Designing a minibinder against a flavodoxin domain

The binder covers a stretch of loops and short helical segments on a flavodoxin domain-containing protein from Conexibacter. This surface mixes proline, methionine, leucine and isoleucine side chains with polar and charged ones. The binder has 80 residues and initially makes contact through its fourth and fifth helices and the loop between them.

Target sequence: MSHSILVAYASRNGSTREVAETVKRVLDAGGEPAAMRPVLEAKDLSGFRGVVLGGSIYRAALQQEAMLFLKRHHETLTQLPLAIFALGPIKNDPDEWARSRRQLDASLAELPGLRVRSIAVFGGVIVPHRLPHPMNQLPPSDNRDWSAIKAWAREARVALMQP

Starting binder sequence: SEEFERLFSKLSPKKKSKIEKIIRKSKDIVTEKNAILAAKLLNNGADADQLEKDVSAFAKHGMSSSPLFTYLSIKLEESQ

Modelled complex:
Amino acid sequence: MSHSILVAYASRNGSTREVAETVKRVLDAGGEPAAMRPVLEAKDLSGFRGVVLGGSIYRAALQQEAMLFLKRHHETLTQLPLAIFALGPIKNDPDEWARSRRQLDASLAELPGLRVRSIAVFGGVIVPHRLPHPMNQLPPSDNRDWSAIKAWAREARVALMQP
Amino acid sequence: SEEFERLFSKLSPKKKSKIEKIIRKSKDIVTEKNAILAAKLLNNGADADQLEKDVSAFAKHGMSSSPLFTYLSIKLEESQ
Repeated sequence: MSHSILVAYASRNGSTREVAETVKRVLDAGGEPAAMRPVLEAKDLSGFRGVVLGGSIYRAALQQEAMLFLKRHHETLTQLPLAIFALGPIKNDPDEWARSRRQLDASLAELPGLRVRSIAVFGGVIVPHRLPHPMNQLPPSDNRDWSAIKAWAREARVALMQP
Repeated sequence: SEEFERLFSKLSPKKKSKIEKIIRKSKDIVTEKNAILAAKLLNNGADADQLEKDVSAFAKHGMSSSPLFTYLSIKLEESQ
């Protein structure tokens, strides 16, 4: 069957992929069938009416693989509506959340003309055994707010389908 | 910050230079809270070169300020 929305994601520890899966389920349930693909496998955007892009905040910016997706498809994404989510903060600290949002906004500003209809930042995940020393001494944590993620996905569905 | 300046003033010249270097080179993740923890660690006898290497590793890996805060807090507790 044809898909209305592409959910493209960049994920190194699986946490962003799991958020993308939840976004896909919410879009499907809302009547907008969604395809889900890693950004490196999302080479053809033809046939979609909208795109959701997911990534993480790395080195004070949106993850490089997600930025490369936006650069590769820049011309198309000036015409095709886009919603973006990024995982970042691991503490309930307003300053960290504001910083993460500014970093995401600054990354997107590098690519003018994108039709961005919705943006969200969600809490991130620490998987210590996948990290090099000394970061592998961090405790594991999962700061994703699944209620907020689902609510955002419903809002993004509406935003992407606006004329 | 009054707390940072108080802690900073107690550091040897070598440790003052090191913490200024840490702050300058990793400014995206060395918030005021992280700088205070770094100064406390140096006052507690932490190896300044190792502390610089650790903070640099967080920055190079792309970690945000909050994982660094957690790490430095753990190290401070271990030093007491």

All structures and binding effects described here are computed predictions, and none has been measured. Each round mutates the baseline, meaning the best binder so far, and is compared with it.

1. Phe58→Glu replaces an aromatic ring in the binder's fourth helix that rests on target Pro134, Met135 and Leu138. The variant scores far below the baseline and is dropped. No reliable bound pose emerges. A carboxylate probably suits this nonpolar patch poorly, since burying it means shedding water with no charged partner in return.

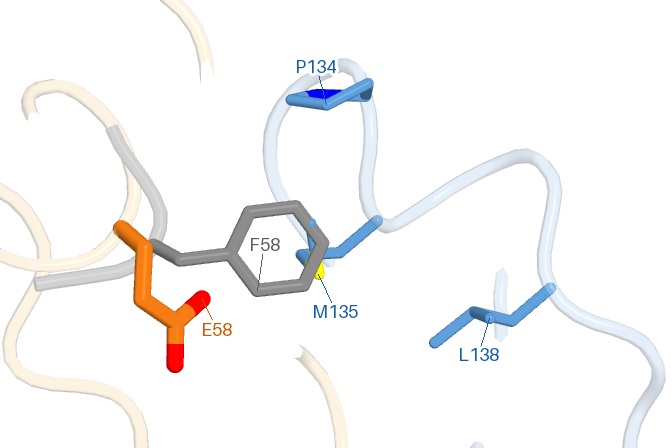
Phe58→Glu beside target Pro134, Met135 and Leu138, with the old side chain gray, the new one orange and target residues blue. In every panel, a dashed line is a polar contact in that particular model; only those that persist from model to model count as bonds in the text.

2. Phe58→Leu exchanges the same ring, on the same three target residues, for a smaller nonpolar side chain. This too scores far below the baseline, and the binder's placement is again uncertain. Hydrophobicity alone appears insufficient: the patch likely needs the reach and broad face of the ring. Phe58 stays.

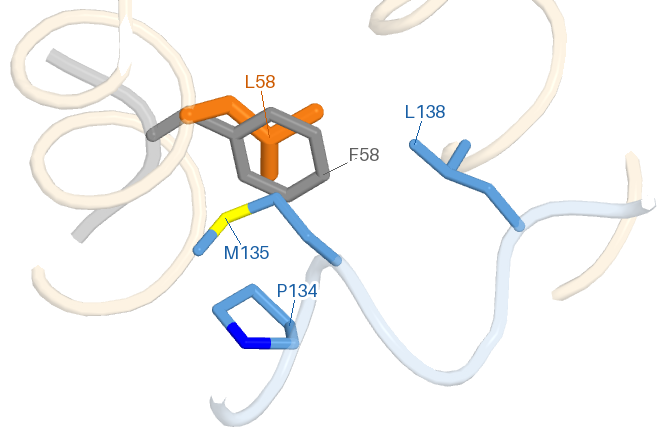
Phe58→Leu with target Pro134, Met135 and Leu138.

3. His61→Glu/Pro67→Ala alters both contacting helices. His61 lies against target Leu131, Pro132 and Met135, and Pro67 against target Ile90 and Leu138. The pair scores above the baseline and is carried forward. Glu61 keeps Pro132 and Met135, while Ala67 only grazes the proline's partners. Elsewhere, binder Thr31 meets target Arg99, binder Lys33 forms a salt bridge with target Asp95, and binder Ala57 reaches target Met135, although binder Thr70 loses a hydrogen bond to target Lys91. The binder may be settling into a better position, but neither mutation can be credited separately.

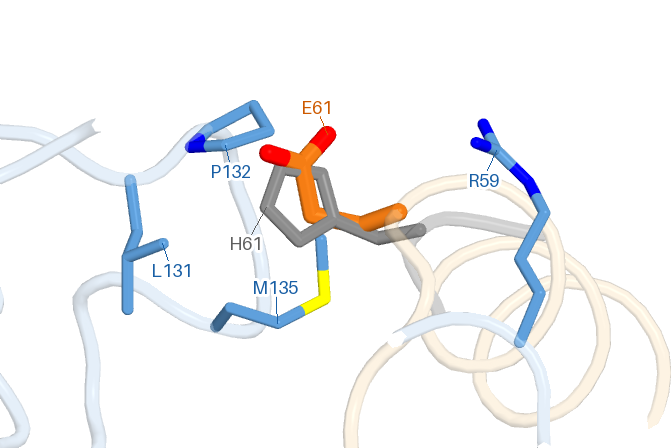
His61→Glu with target Arg59, Leu131, Pro132 and Met135.

4. Met63→Lys puts a charge in the binder's connecting loop, where methionine touches target Leu131 and Met135. The result scores far below the baseline and is discarded. Lysine still reaches both residues, while binder Thr31 loses target Arg99. The likely cost is holding an ammonium group in nonpolar surroundings, so keeping the same neighbours does not guarantee a favorable interaction.

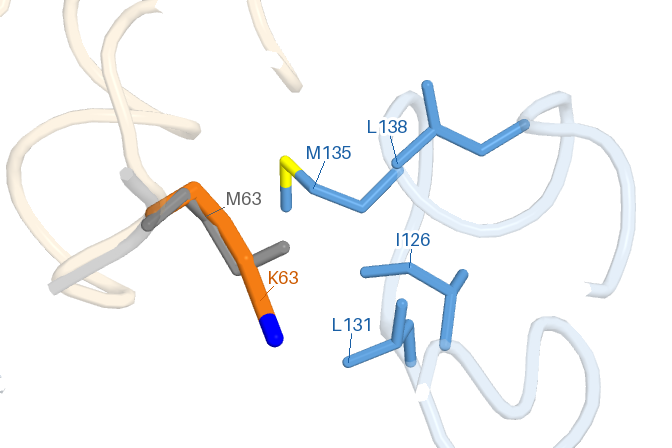
Met63→Lys with target Ile126, Leu131, Met135 and Leu138.

5. Glu61→Leu removes the charge from a binder side chain lying on target Pro132 and Met135. It scores below the baseline, so Glu61 remains. Leucine keeps both contacts, and its backbone hydrogen-bonds to target Tyr58. Binder Ser66 also trades its hydrogen bond with target Glu96 for one with the backbone of target Ile90. These contacts do not clearly explain the decline, though a partly exposed position may favor a polar tip.

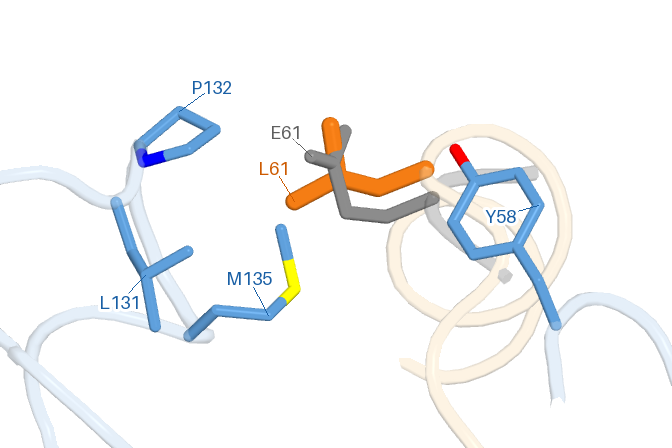
Glu61→Leu with target Tyr58, Leu131, Pro132 and Met135.

6. Phe58→Tyr/Met63→Phe enlarges two binder residues: Phe58, on target Pro134, Met135 and Leu138, and Met63, on target Leu131 and Met135. Together they score below the baseline and are not kept. Both retain their partners, with the tyrosine adding a hydrogen bond to the Pro134 backbone and Phe63 adding Leu138. However, binder Asp28, Thr31 and Lys33 lose contacts with target Ala60, Arg99 and Asp93, respectively. Extra bulk from either mutation may tilt the binder, weakening one region as it fills another.

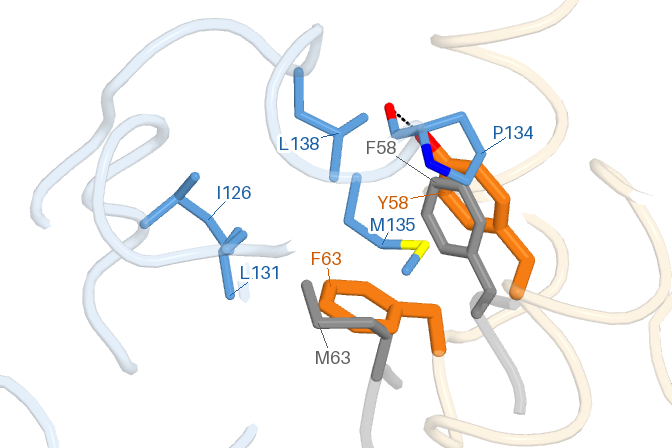
Phe58→Tyr/Met63→Phe with target Ile126, Leu131, Pro134, Met135 and Leu138.

7. Lys75→Glu reverses the charge of a residue in the binder's fifth helix that hydrogen-bonds to target Gln137. The mutation scores below the baseline and is set aside. Glutamate hardly reaches Gln137. It can in principle accept a hydrogen bond from glutamine, but the longer lysine, a donor, seems better placed here.

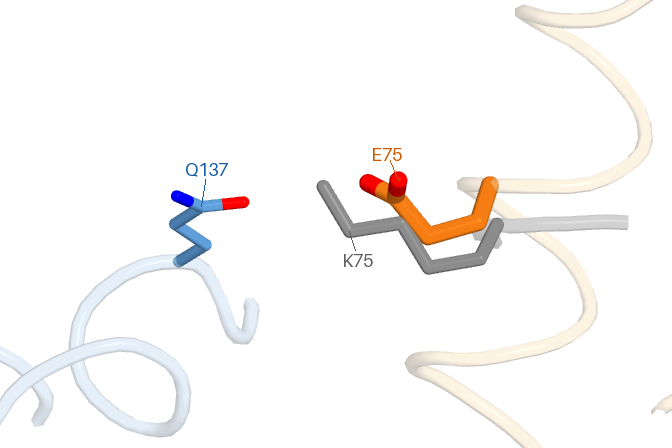
Lys75→Glu with target Gln137.

8. Lys60→Val changes a fourth-helix binder residue whose backbone hydrogen-bonds to target Arg59. It scores about level with the baseline, which keeps its lysine. Valine makes the same bond, as expected for an interaction that does not use the side chain. Binder Ser66 switches partners as in round 5, suggesting that this switch alone matters little.

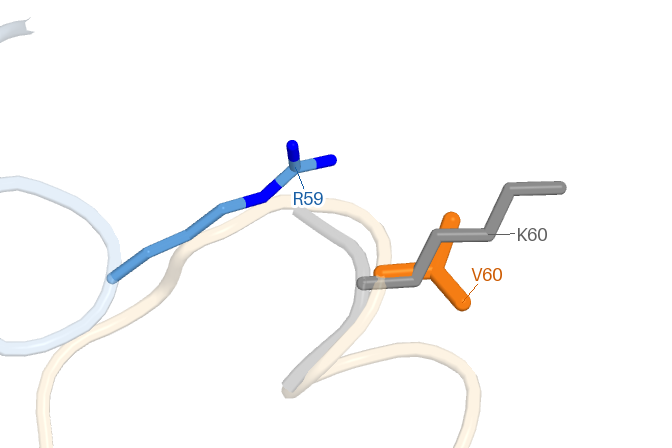
Lys60→Val with target Arg59.

9. Thr70→Val swaps a hydroxyl for a methyl group in the binder's fifth helix, where threonine touches target Lys91, Leu138 and Pro139. This variant scores above the baseline and takes its place. Valine keeps Leu138 and Pro139 and lets go of Lys91, while binder Ser66 again moves its hydrogen bond to the target Ile90 backbone. Threonine's own bond to Lys91 disappeared in round 3, so a nonpolar group of nearly the same shape probably suits the site better than an unpaired hydroxyl.

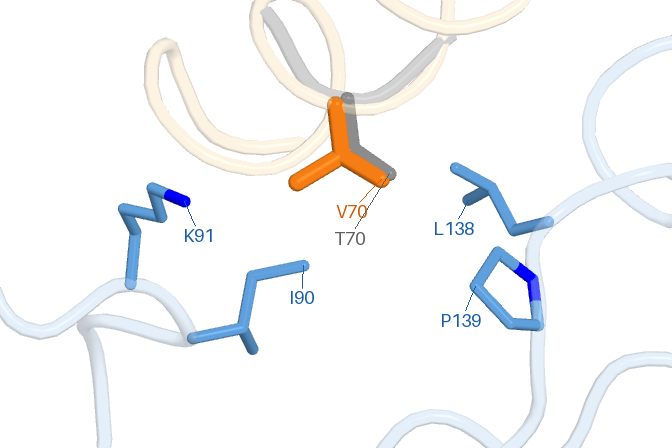
Thr70→Val with target Ile90, Lys91, Leu138 and Pro139.

10. Ala67→Glu lengthens a binder side chain that only brushes target Ile90 and Leu138. The design scores far below the baseline, and alanine stays. Glutamate presses against target Ile90 and Ile126, and binder Ser66 returns from the Ile90 backbone to target Glu96. A charge between two isoleucines is probably costly, and the added bulk may contribute.

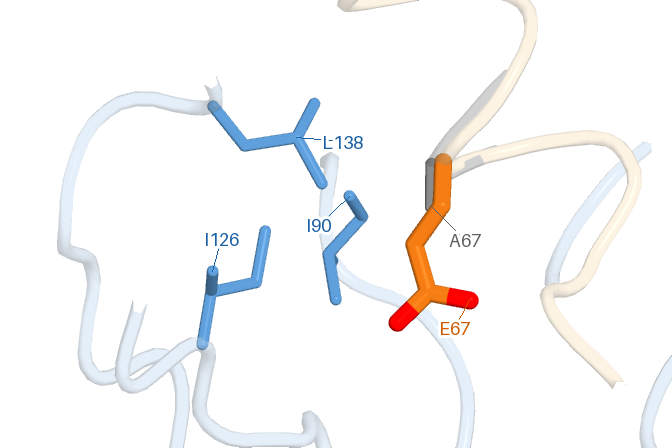
Ala67→Glu with target Ile90, Ile126 and Leu138.

11. Gly62→Ala adds a methyl group to the binder's connecting loop, where glycine makes a backbone-to-backbone hydrogen bond with target Arg59. Small as it is, the mutation scores far below the baseline and is rejected. Alanine touches target Tyr58 and Arg59, but the hydrogen bond is gone. Glycine likely allows a close approach, or a backbone turn, that a side chain obstructs.

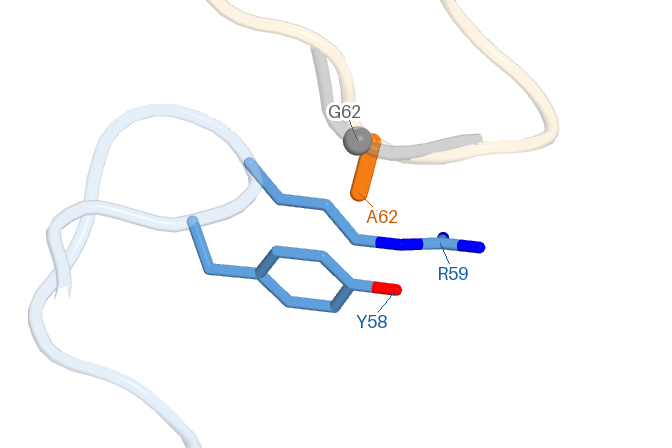
Gly62→Ala with target Tyr58 and Arg59.

12. Glu61→Pro/Ala67→Met revisits two binder positions. Glu61 lies on target Pro132 and Met135, and in this baseline its backbone hydrogen-bonds to target Tyr58; Ala67 lightly touches target Ile90 and Leu138. The combination scores far below the baseline and is abandoned. Pro61 merely skims target Arg12 and Arg59, while Met67 reaches target Ile126, Leu131 and Leu138. The binder shifts, gaining bonds to Arg59 but pulling its Phe58 off target Pro134 and Leu138. Proline could distort the helix end, methionine could wedge the surfaces apart, or both.

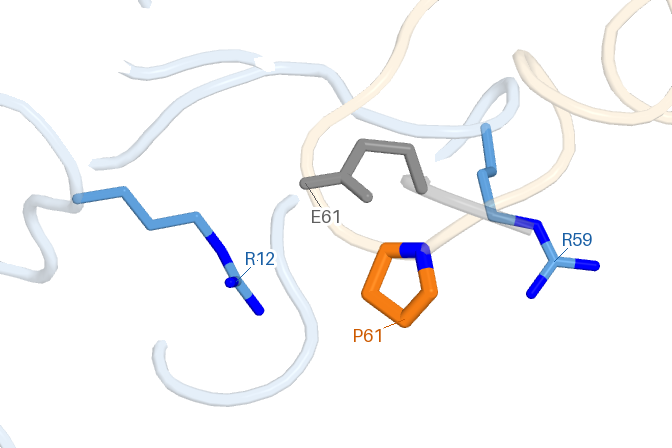
Glu61→Pro with target Arg12 and Arg59, the old binder laid onto the new pose.

13. Lys33→His/Tyr71→Ile changes two separate regions of the binder. Lys33, in the third helix, forms salt bridges with target Asp93 and Asp95, and Tyr71, in the fifth, rests on target Pro134 and Gln137. The pair scores far below the baseline, so both originals remain. His33 has no stable partner, and Ile71 trades Pro134 for target Leu138. Binder Phe58 and Met63 also lose target Leu138 and Leu131, respectively. Histidine is shorter than lysine and mostly neutral, and isoleucine lacks a ring to lay against proline, so either could be responsible.

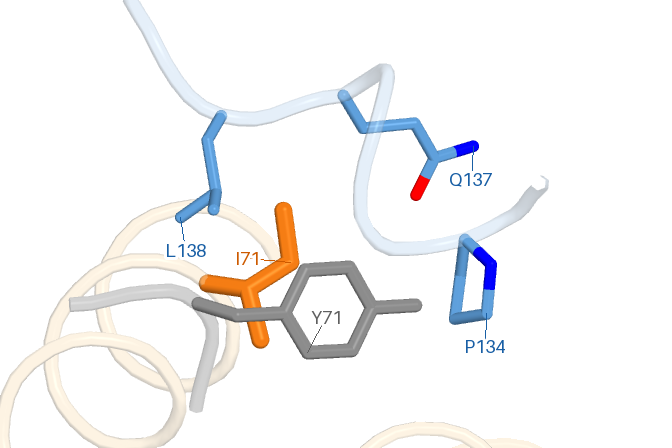
Tyr71→Ile with target Pro134, Gln137 and Leu138.

14. Phe69→Tyr adds a hydroxyl to a ring in the binder's fifth helix that lies against target Lys91. The variant scores on a par with the baseline and is not adopted. Tyrosine makes the same contact, and its hydroxyl presumably faces water, where it changes little.

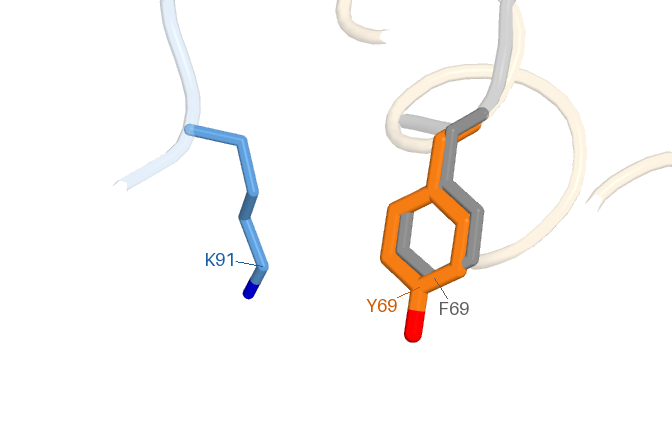
Phe69→Tyr with target Lys91.

15. Asp28→Glu/Lys33→Arg preserves the charge at two binder positions. Asp28, in a loop, touches target Ala60 and has a backbone hydrogen bond to target Arg99, while Lys33 bridges target Asp93 and Asp95. The double mutant scores far below the baseline and goes no further. Glu28 keeps only Ala60, Arg33 keeps only Asp93, and binder Ser66 loses its bond to the target Ile90 backbone. Geometry seems to matter as well as charge, though the two effects cannot be separated.

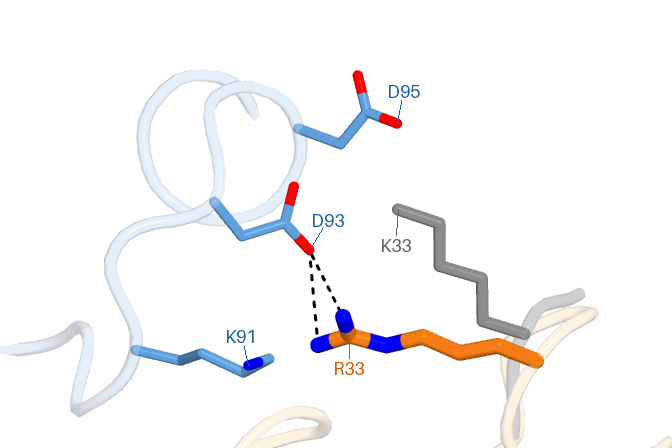
Lys33→Arg with target Lys91, Asp93 and Asp95.

16. Ser64→Gln extends a residue in the binder's connecting loop. Serine hydrogen-bonded to target Glu96 at the start but has no lasting contact in the present baseline. The mutation scores above the baseline and is carried forward. Glutamine lies against target Ile57 and Gly88 and hydrogen-bonds to the Gly88 backbone and to target Ser100. Its length and its amide, which can both donate and accept hydrogen bonds, probably let it use partners beyond serine's reach.

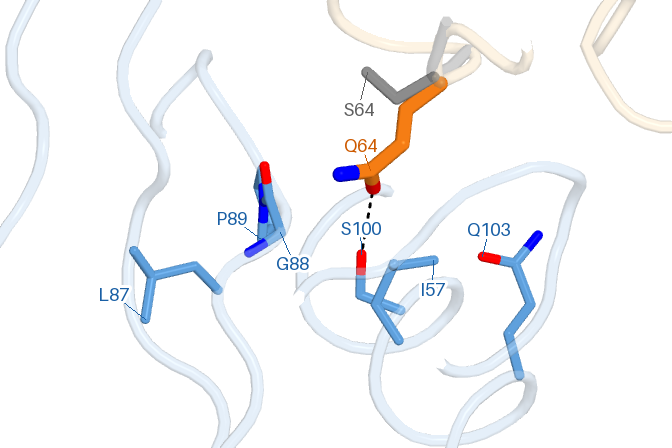
Ser64→Gln with target Ile57, Leu87, Gly88, Pro89, Ser100 and Gln103.

17. Asp54→Glu adds a methylene to a residue of the binder's fourth helix that touches target Pro134. It scores much the same as the baseline, and Asp54 is retained. Glutamate keeps the contact, while binder Asp28 loses its backbone bond to target Arg99. The position seems to have room for either acid.

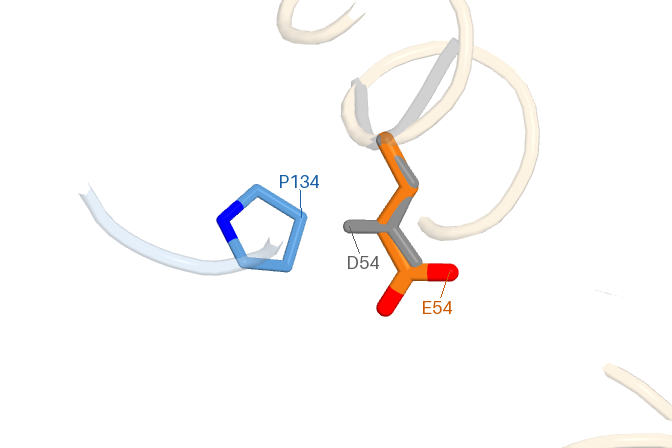
Asp54→Glu with target Pro134.

18. Ser66→Asp places a charge near the start of the binder's fifth helix. Serine hydrogen-bonds to the backbone of target Ile90, and also touches target Glu96 and bonds to it through its own backbone. The variant scores about even with the baseline, which stands. Aspartate bonds to the backbones of target Ile90 and Lys91 and touches target Pro89, but sits close to the negative Glu96. Binder Asp28 and Thr31 lose target Arg99, and binder Lys33 loses target Asp95. The gains plausibly cancel against the repulsion and these losses.

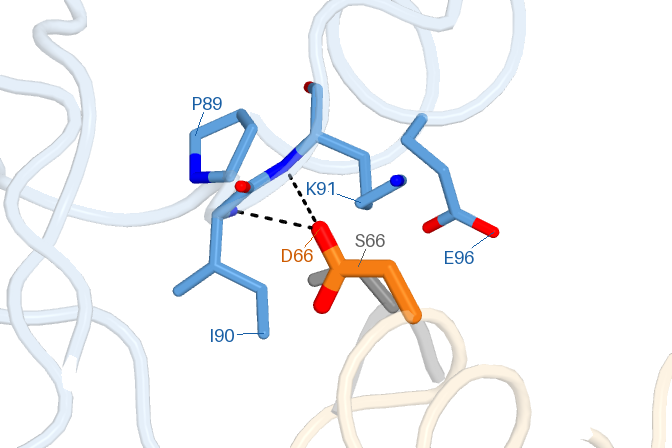
Ser66→Asp with target Pro89, Ile90, Lys91 and Glu96.

The best design overall comes from round 16 and carries His61→Glu/Ser64→Gln/Pro67→Ala/Thr70→Val. It scores far above the starting binder, and its interface is predicted with confidence.

Final binder sequence: SEEFERLFSKLSPKKKSKIEKIIRKSKDIVTEKNAILAAKLLNNGADADQLEKDVSAFAKEGMQSSALFVYLSIKLEESQ

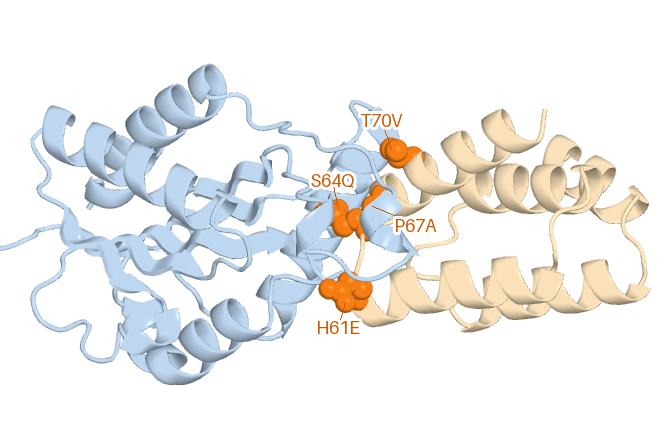
The whole final complex, with the target pale blue, the binder pale orange and side chains that differ from the start as orange spheres.

Against this target, the predictions favor a closely fitted nonpolar center. Binder Phe58 and Met63 cover target Leu131, Pro134, Met135 and Leu138, with Val70 on target Ile90, Leu138 and Pro139. Position 58 does best with phenylalanine, 63 with methionine, and 70 with valine in place of threonine. Alanine at 67 and glycine at 62 leave room for a close approach.

Around that center, the predictions favor polar side chains of the right reach: binder Gln64 for target Gly88 and Ser100, binder Lys75 for target Gln137, and glutamate over leucine at binder position 61. Binder Lys33, on target Asp93 and Asp95, is worth keeping along with Asp28 and Tyr71, although all three were changed only in pairs. Binder positions 54, 60, 66 and 69 tolerate the substitutions tried. The changes to avoid, for predicted binding, are glutamate at 58 or 67, lysine at 63, a smaller residue at 58, a side chain at 62, and probably any added bulk that gains local contacts by displacing the rest of the binder.